# Substitutions in a minibinder against a DUF4280 protein

The target, a DUF4280 domain-containing protein from Flavobacteriales: MPQKITDTAQLSCNQGTTPSNLSVTSQNFSTAEGKYIATEQDKQANTNIKPFGQCKLKPTSGGYLPCIPAPTVWQKTTEKDTINNYKILTEDSFCMCGTGGKIEVADKGHGEKHEIKQ

The starting binder, 80 residues long: SRSKVSAFMENFELMMLFAEYLIEVGILTPEDLTEERLNKAVSYFRIWAEQNGGEDFSEEEFRRAFREAYAEFIRRRAQQ

Predicted starting complex, target first:
């Protein structure tokens, strides 16, 4: 059963060179271990979804260009559970980047276990 | 110093590729380079620089070099 994710959840991009941490800004009252639970609105580049080092889809003669996240919408969010009518992100949620990478959850950011209505 | 950040900023080809990438993803447009959009380019570069050793860099130098690279990229694009 996929668990909700929070602020500081570790994200990874399959085309990125490093993981990065999610920042939650969509709400500030529902928490797991004192960290705000992420919603589908936590999808803004730099604000919520930070660069993944360099992008392997942008090769140069000496490496790769810096990652510029171009996130689209979060998919595989909850079906029934919401916060302020926003669907909740889980360990199975993902977001496609406009450059072509897939952004996934590598760590949920907390240790609590919650029942989620998918 | 020979940091990744300084090397990037001093490489005109890399700066043009960065401008092209920012246009491709919609942060910049090919029509003009507003201050608002230039500020976004600086912000993306600063976050990357922090991830690559935390070296500080001159925003003034970045803006100047980036404007030149953006302008050259647009000139070449218009000739195609």
């Amino acid at each position: 059963m996929p668990q909700k994710i929070t602020d500081t959840a570790q994200l990874s991009c399959n085309q990125g060179t490093t993981p990065s941490n999610l920042s939650v800004t969509s709400q500030n009252f529902s928490t797991a271990e004192g960290k705000y639970i992420a919603t589908e609105q936590d999808k803004q580049a730099n604000t919520n979804i930070k660069p993944f080092g360099q992008c392997k889809l942008k090769p140069t003669s000496g490496g790769y260009l810096p990652c510029i996240p171009a996130p689209t919408v979060w998919q595989k969010t909850t079906e029934k559970d919401t916060i302020n009518n926003y669907k909740i992100l889980t360990e199975d949620s993902f977001c496609m980047c406009g450059t072509g990478g897939k952004i996934e959850v590598a760590d949920k950011g907390h240790g609590e276990k919650h029942e989620i209505k998918q | 110093s020979r940091s990744k950040v300084s090397a990037f900023m001093e490489n005109f080809e890399l700066m043009m590729l960065f401008a092209e990438y920012l246009i491709e993803v919609g942060i910049l447009t090919p029509e003009d380079l507003t201050e608002e959009r230039l500020n976004k380019a600086v912000s993306y570069f600063r976050i990357w620089a922090e991830q690559n050793g935390g070296e500080d860099f001159s925003e003034e130098e970045f803006r100047r070099a980036f404007r030149e690279a953006y302008a050259e990229f647009i000139r070449r694009r218009a000739q195609q």

The site is mostly loops, where the target presents nonpolar Pro51, Leu65, Pro66 and Ile68 alongside polar Asn46, Lys58, Thr60 and Ser61. All structures and binding changes here are computed, not measured. Each design builds on the current lead, the best sequence so far.

## Gln51 to Gly

Binder Gln51, in helix 3, hydrogen-bonds to the backbone of target Pro51 and Gly53. Could glycine cost the binder some grip?

Prediction: Yes, the modelled grip loosens. The variant cannot be placed reliably, so its contacts are unknown, though glycine may destabilize the helix.

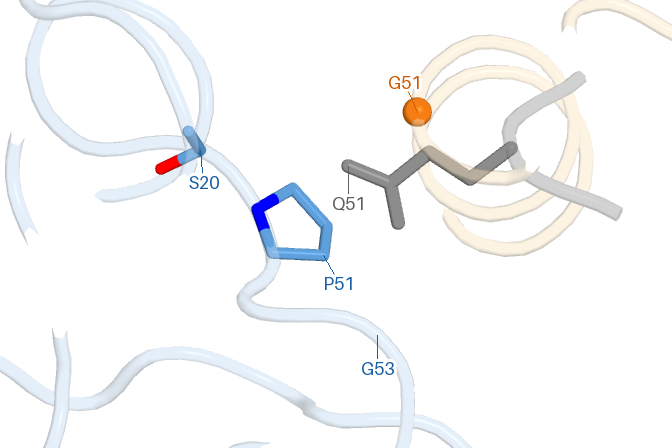
Gln51 to Gly (old side chain gray, new orange) near target Pro51 and Gly53 (blue). Throughout, dashed lines are the polar contacts of just the one model drawn; a bond that most other predictions lack is treated as absent in the text.

## Leu14 to Asp

Binder Leu14, in helix 2, rests against target Thr60. Would an aspartate variant bind less well?

Prediction: No, it is expected to bind better, and becomes the current lead. Asp14 keeps that contact and hydrogen-bonds to the side chain and backbone of target Ser61, which also bonds to binder Asn11. This polar loop seems to suit a carboxylate.

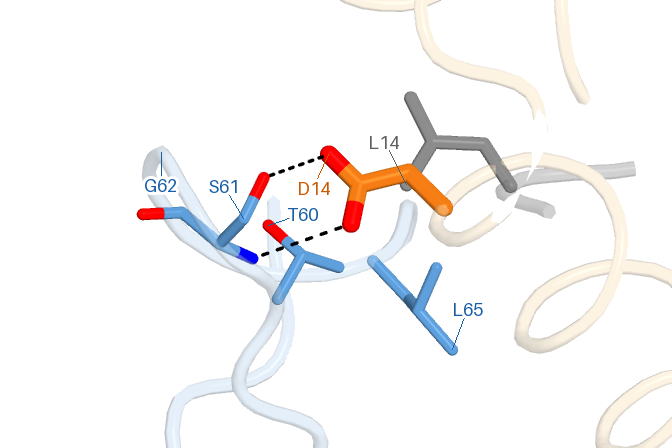
Leu14 to Asp near target Thr60 and Ser61.

## Gln51 to Ala

Binder Gln51 still bonds to the target backbone at Pro51 and Gly53. Does alanine give better affinity?

Prediction: No, computed affinity is about equal, so Gln51 stays. Ala51 makes no lasting contact, while binder Asn52 bonds to target Gln54. That bond, or alanine's helical preference, may offset the loss.

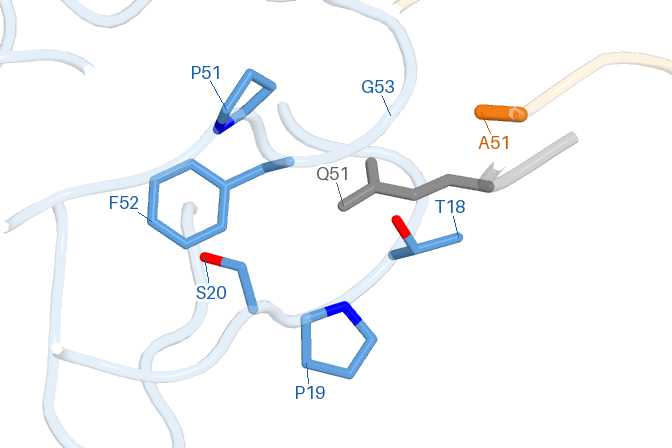
Gln51 to Ala near target Pro51 and Gly53.

## Asp14 to Met

Binder Asp14 touches target Thr60 and bonds to Ser61. Could methinine weaken the hold?

Prediction: Yes, the modelled hold weakens. Met14 lies against target Thr60 and Leu65, but the bonds to Ser61 vanish, apparently a poor trade.

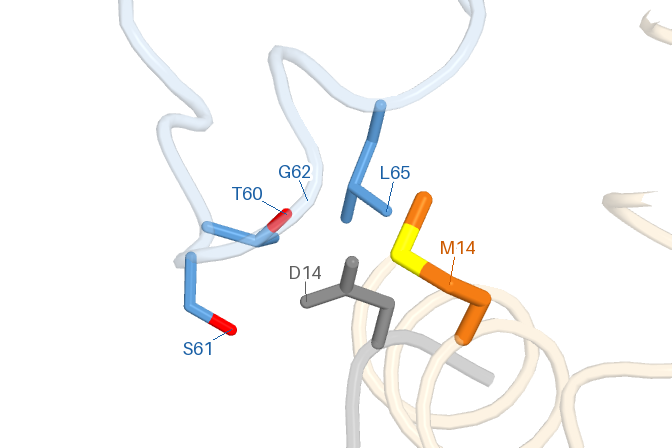
Asp14 to Met near target Thr60, Ser61 and Leu65.

## Asp14 to Phe

Would the binder do less well with phenylalanine replacing Asp14 beside target Thr60 and Ser61?

Prediction: Yes, predicted binding is weaker. The ring meets target Leu65 and Pro66, and binder Phe8 loses touch with that leucine. Again, the lost bonds to target Ser61 probably matter.

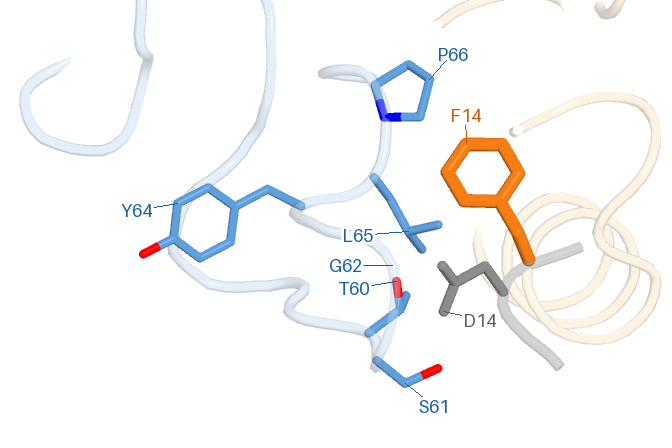
Asp14 to Phe near target Ser61, Leu65 and Pro66.

## Tyr21 to Gln

Binder Tyr21, in helix 2, contacts target Lys58, Leu65 and Ile68, and bonds to the Ile68 backbone. Does glutamine improve affinity?

Prediction: Yes, computed affinity is far better, making this the current lead. Gln21 keeps those neighbors but exchanges the backbone bond for hydrogen bonds to target Lys58 and Thr99. Binder Val25, Tyr44 and Trp48 gain contacts too, suggesting that the slimmer side chain lets the helices settle better.

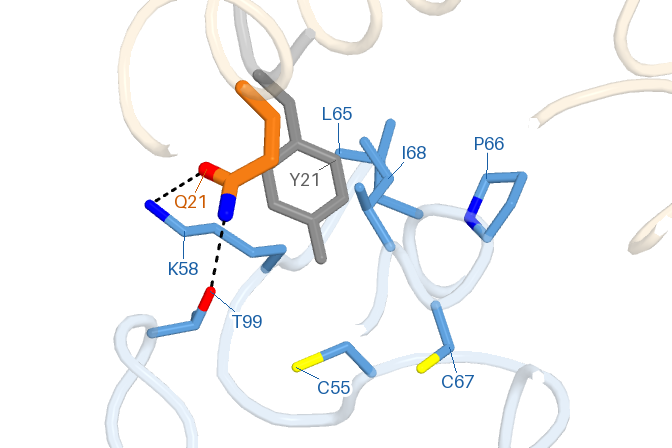
Tyr21 to Gln near target Lys58, Ile68 and Thr99.

## Gln51 to Phe

In the current lead, binder Gln51 leans on target Pro51. Could phenylalanine cost some grip?

Prediction: Yes, the modelled grip loosens sharply. Phe51 reaches target Lys50 as well as Pro51, but binder Gln21 leaves target Lys58 for the Pro66 backbone. The bulky ring may shift how the binder sits.

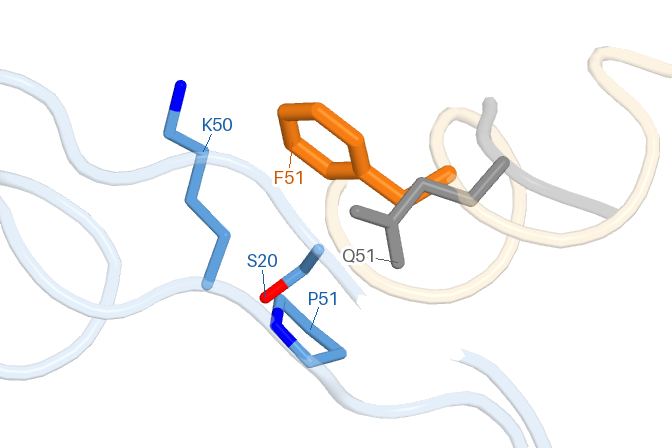
Gln51 to Phe near target Lys50 and Pro51.

## Asp14 to Asn

Binder Asp14 sits against target Thr60. Would asparagine, its neutral counterpart, bind less well?

Prediction: Yes, weaker binding is expected. Asn14 only grazes target Thr60 and Leu65, and binder Gln21 again loses target Lys58. With shape nearly conserved, the negative charge appears to matter.

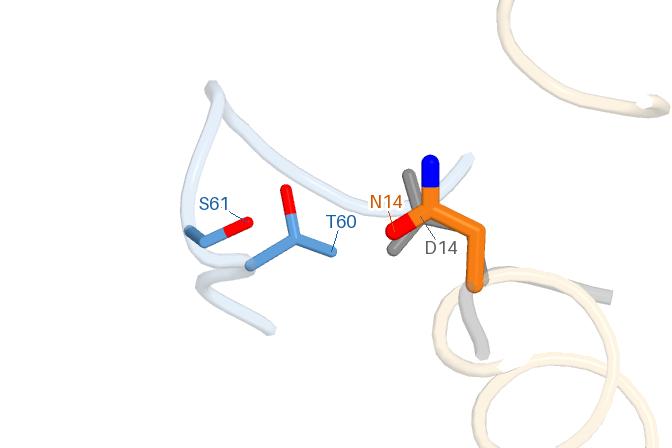
Asp14 to Asn near target Thr60 and Ser61.

## Trp48 to Phe

Binder Trp48, in helix 3, contacts target Pro51 and Pro66 and bonds to the Gly53 backbone. Does phenylalanine give better affinity?

Prediction: No, computed affinity is far poorer. Phe48 touches target Gln54 and Pro66 but loses Pro51 and Gly53. It lacks tryptophan's breadth and ring NH, which may explain the drop.

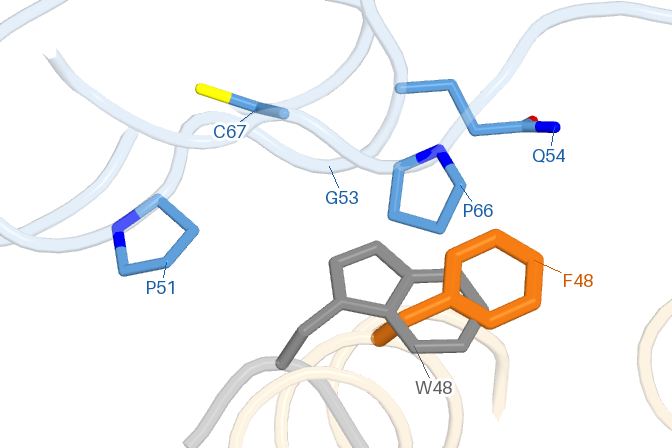
Trp48 to Phe near target Gly53, Gln54 and Pro66.

## Trp48 to Ile

Could isoleucine, replacing binder Trp48 against target Pro51, Gly53 and Pro66, loosen the grip?

Prediction: Yes, the modelled grip loosens greatly. Of those partners only Pro66 remains, so hydrophobicity alone seems insufficient.

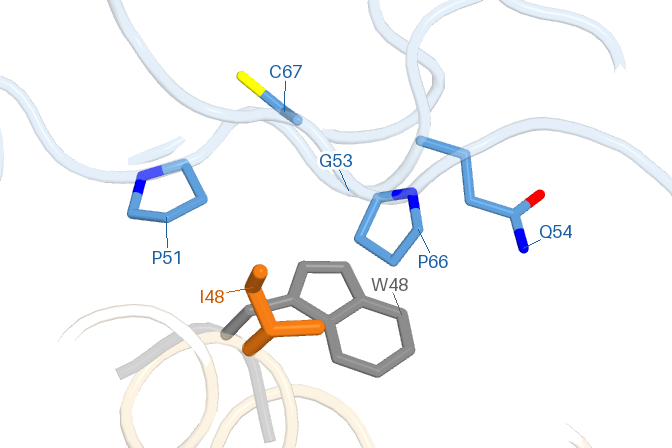
Trp48 to Ile near target Pro51, Gly53 and Pro66.

## Tyr44 to Met

Binder Tyr44, in helix 3, covers target Ala45, Asn46 and Ile68. Would a methionine variant bind less well?

Prediction: Yes, predicted binding is much weaker. Met44 retains target Asn46 and Ile68 but misses Ala45. A flexible chain is probably a poor stand-in for the flat ring.

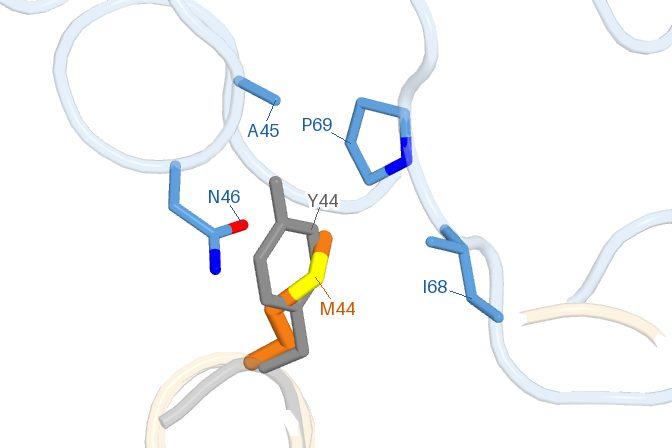
Tyr44 to Met near target Ala45, Asn46 and Ile68.

## Asp14 to Thr

Does threonine in place of binder Asp14, next to target Thr60, raise affinity?

Prediction: No, computed affinity falls. Thr14 merely brushes target Thr60 and Leu65. As with asparagine, polarity without charge appears inadequate.

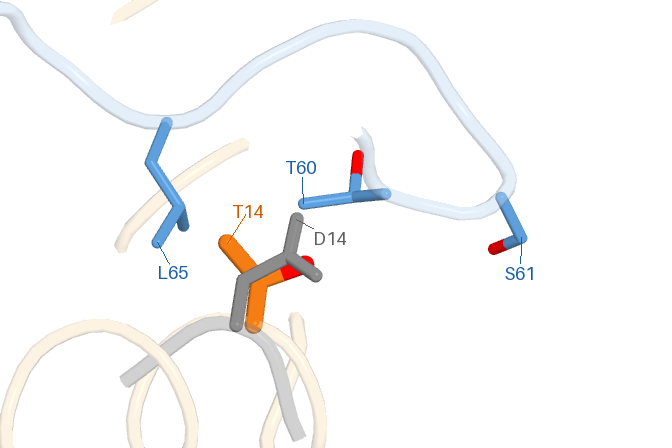
Asp14 to Thr near target Thr60, Ser61 and Leu65.

## Leu22 to Ile

Binder Leu22, in helix 2, touches target Ile68. Could isoleucine cost some grip?

Prediction: No, the modelled grip stays about as before, and Leu22 is kept. Ile22 makes the same contact, suggesting that either branching pattern fits.

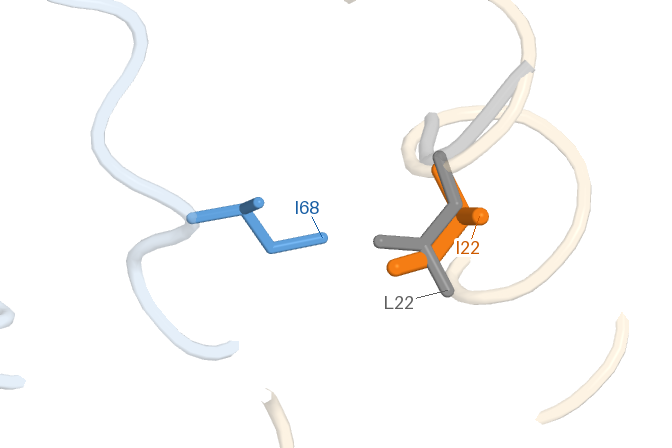
Leu22 to Ile near target Ile68.

## Leu17 to Met and Tyr44 to Gln

Binder Leu17, in helix 2, meets target Thr60, while binder Tyr44 spans target Ala45, Asn46 and Ile68. Would a design with Met17 and Gln44 bind less well?

Prediction: Yes, far weaker binding is expected. Met17 adds target Leu65, while Gln44 bonds to target Asn46 and keeps Ile68 but loses Ala45. This design alone cannot separate their effects.

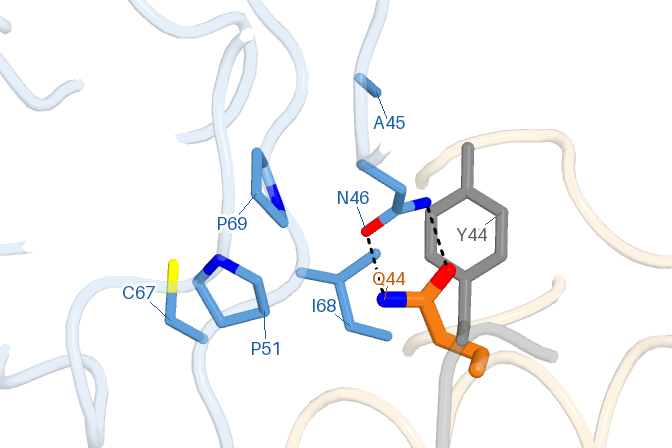
Tyr44 to Gln, from the paired substitutions, near target Ala45, Asn46 and Ile68.

## Tyr44 to Gln

Does glutamine alone, replacing binder Tyr44 over target Ala45, Asn46 and Ile68, improve affinity?

Prediction: No, computed affinity is far poorer. The bond to target Asn46 forms again but apparently cannot replace the ring. This substitution could account for the previous result by itself.

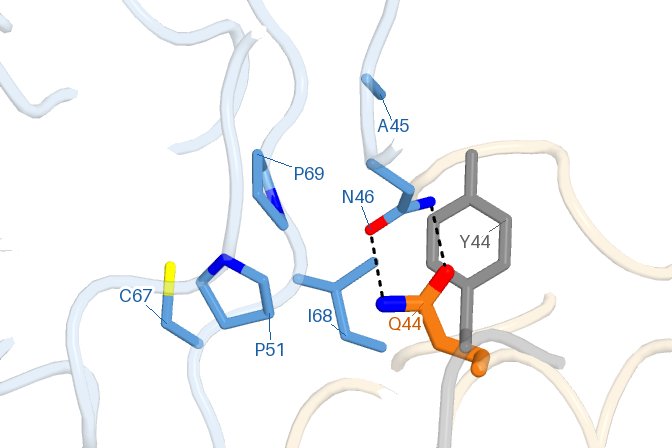
Tyr44 to Gln near target Ala45, Asn46 and Ile68.

## Asn11 to Ile and Leu17 to Val

Binder Asn11, in a loop, skims target Ser61, and binder Leu17 contacts target Thr60. Could Ile11 with Val17 weaken the hold?

Prediction: Yes, the modelled hold weakens greatly. Ile11 grazes target Ser61 and Gly62, Val17 meets target Thr60 and Leu65, and binder Asp14 gains a bond to that threonine. These contacts do not explain the loss.

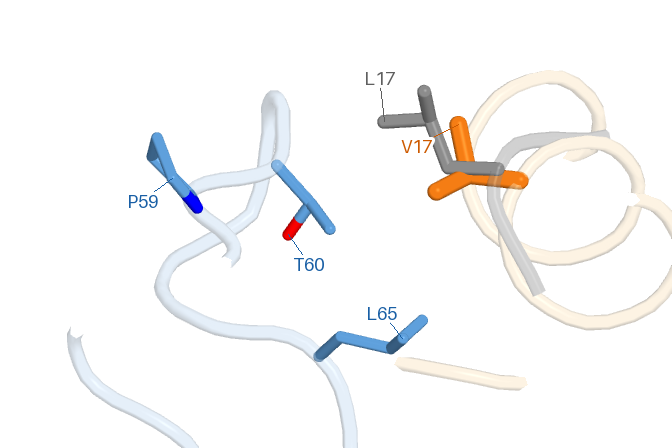
Leu17 to Val near target Thr60 and Leu65.

## Asp14 to His and Gln51 to Asn

Binder Asp14 and Gln51 touch target Thr60 and Pro51, respectively. Would a design with His14 and Asn51 bind less well?

Prediction: Yes, predicted binding is far weaker. Both contacts persist and Asn51 adds target Lys50, but binder Gln21 loses target Lys58. Removing aspartate's charge may contribute, though neither substitution is tested alone.

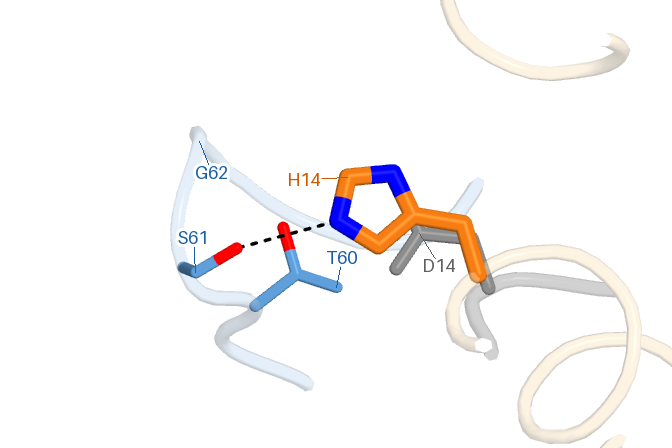
Asp14 to His near target Thr60 and Ser61.

## Trp48 to Ser

Binder Trp48 bridges target Pro51 and Pro66 and bonds to Gly53. Does serine give better affinity?

Prediction: No, computed affinity is poorer. Ser48 scarcely reaches those residues or target Cys67, probably leaving the patch uncovered. The contacts do not explain why it costs less than phenylalanine or isoleucine.

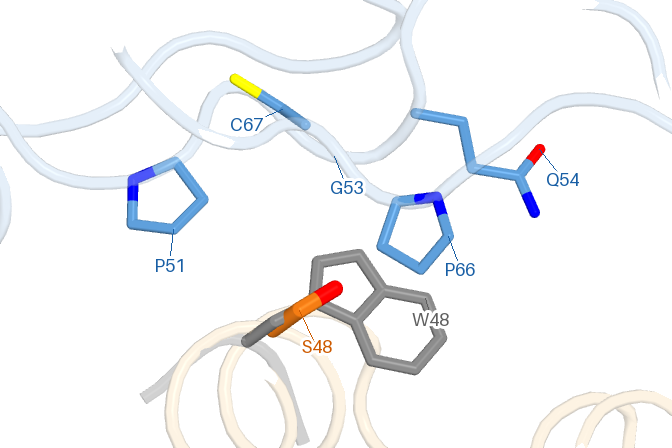
Trp48 to Ser near target Pro51, Gly53 and Pro66.

## Ile47 to Ala and Asn52 to Gln

In helix 3, binder Ile47 rests on target Asn46 and Pro51, while binder Asn52 has no consistent partner. Could Ala47 with Gln52 cost some grip?

Prediction: No, the modelled grip tightens, and both join the current lead. Ala47 keeps the same neighbors, Gln52 brushes target Gly53 and Gln54, and binder Gln51 regains its bond to the target Gly53 backbone. The helix may fit more closely, but neither substitution can be credited alone.

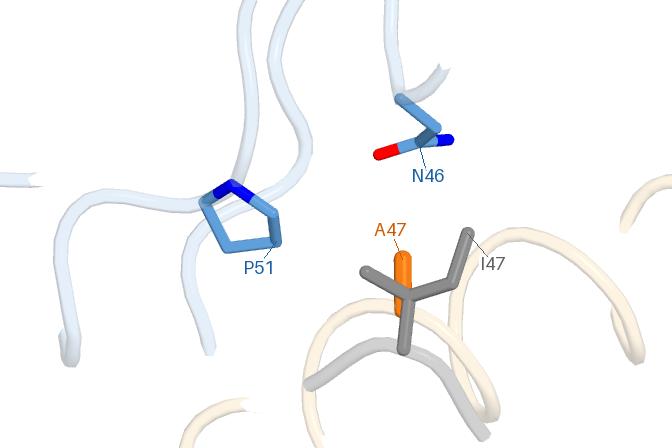
Ile47 to Ala near target Asn46 and Pro51.

## Leu14 to Asp, Tyr21 to Gln, Ile47 to Ala and Asn52 to Gln together

The overall best design carries these four substitutions. Its interface is confidently modelled, and it is predicted to bind far better than the start.

Its sequence: SRSKVSAFMENFEDMMLFAEQLIEVGILTPEDLTEERLNKAVSYFRAWAEQQGGEDFSEEEFRRAFREAYAEFIRRRAQQ

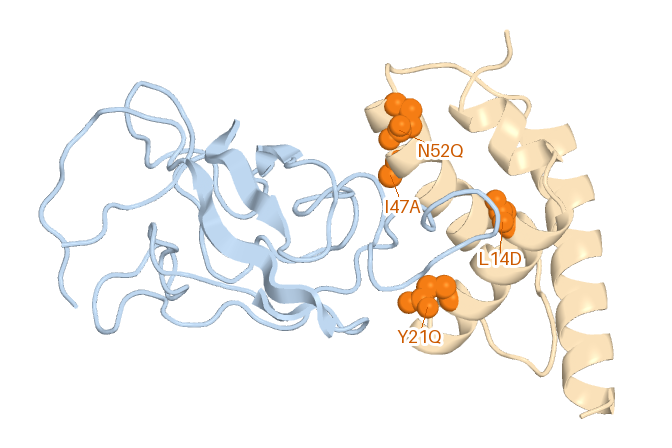
The final complex, with the target pale blue, the binder pale orange and side chains changed from the start as orange spheres.

## What this target wants

On binder helix 2, the predictions favor aspartate at 14 for the target's Thr60 and Ser61, and glutamine at 21 for its Lys58 and Thr99. Binder Glu24 forms a salt bridge with that lysine, while binder Phe8, Phe18 and Leu22 cover the target's Leu65, Pro66 and Ile68 patch. Of these four binder residues only Leu22 is varied, and isoleucine serves about equally.

On helix 3, they favor large aromatics: tyrosine at 44 over target Ala45, Asn46 and Ile68, and tryptophan at 48 across target Pro51 and Pro66. They also favor Ala47 paired with Gln52. Position 51 suits glutamine, with alanine tolerated in an earlier lead.

The predictions argue against shrinking either aromatic, replacing Asp14, putting glycine or phenylalanine at 51, or combining Ile11 with Val17.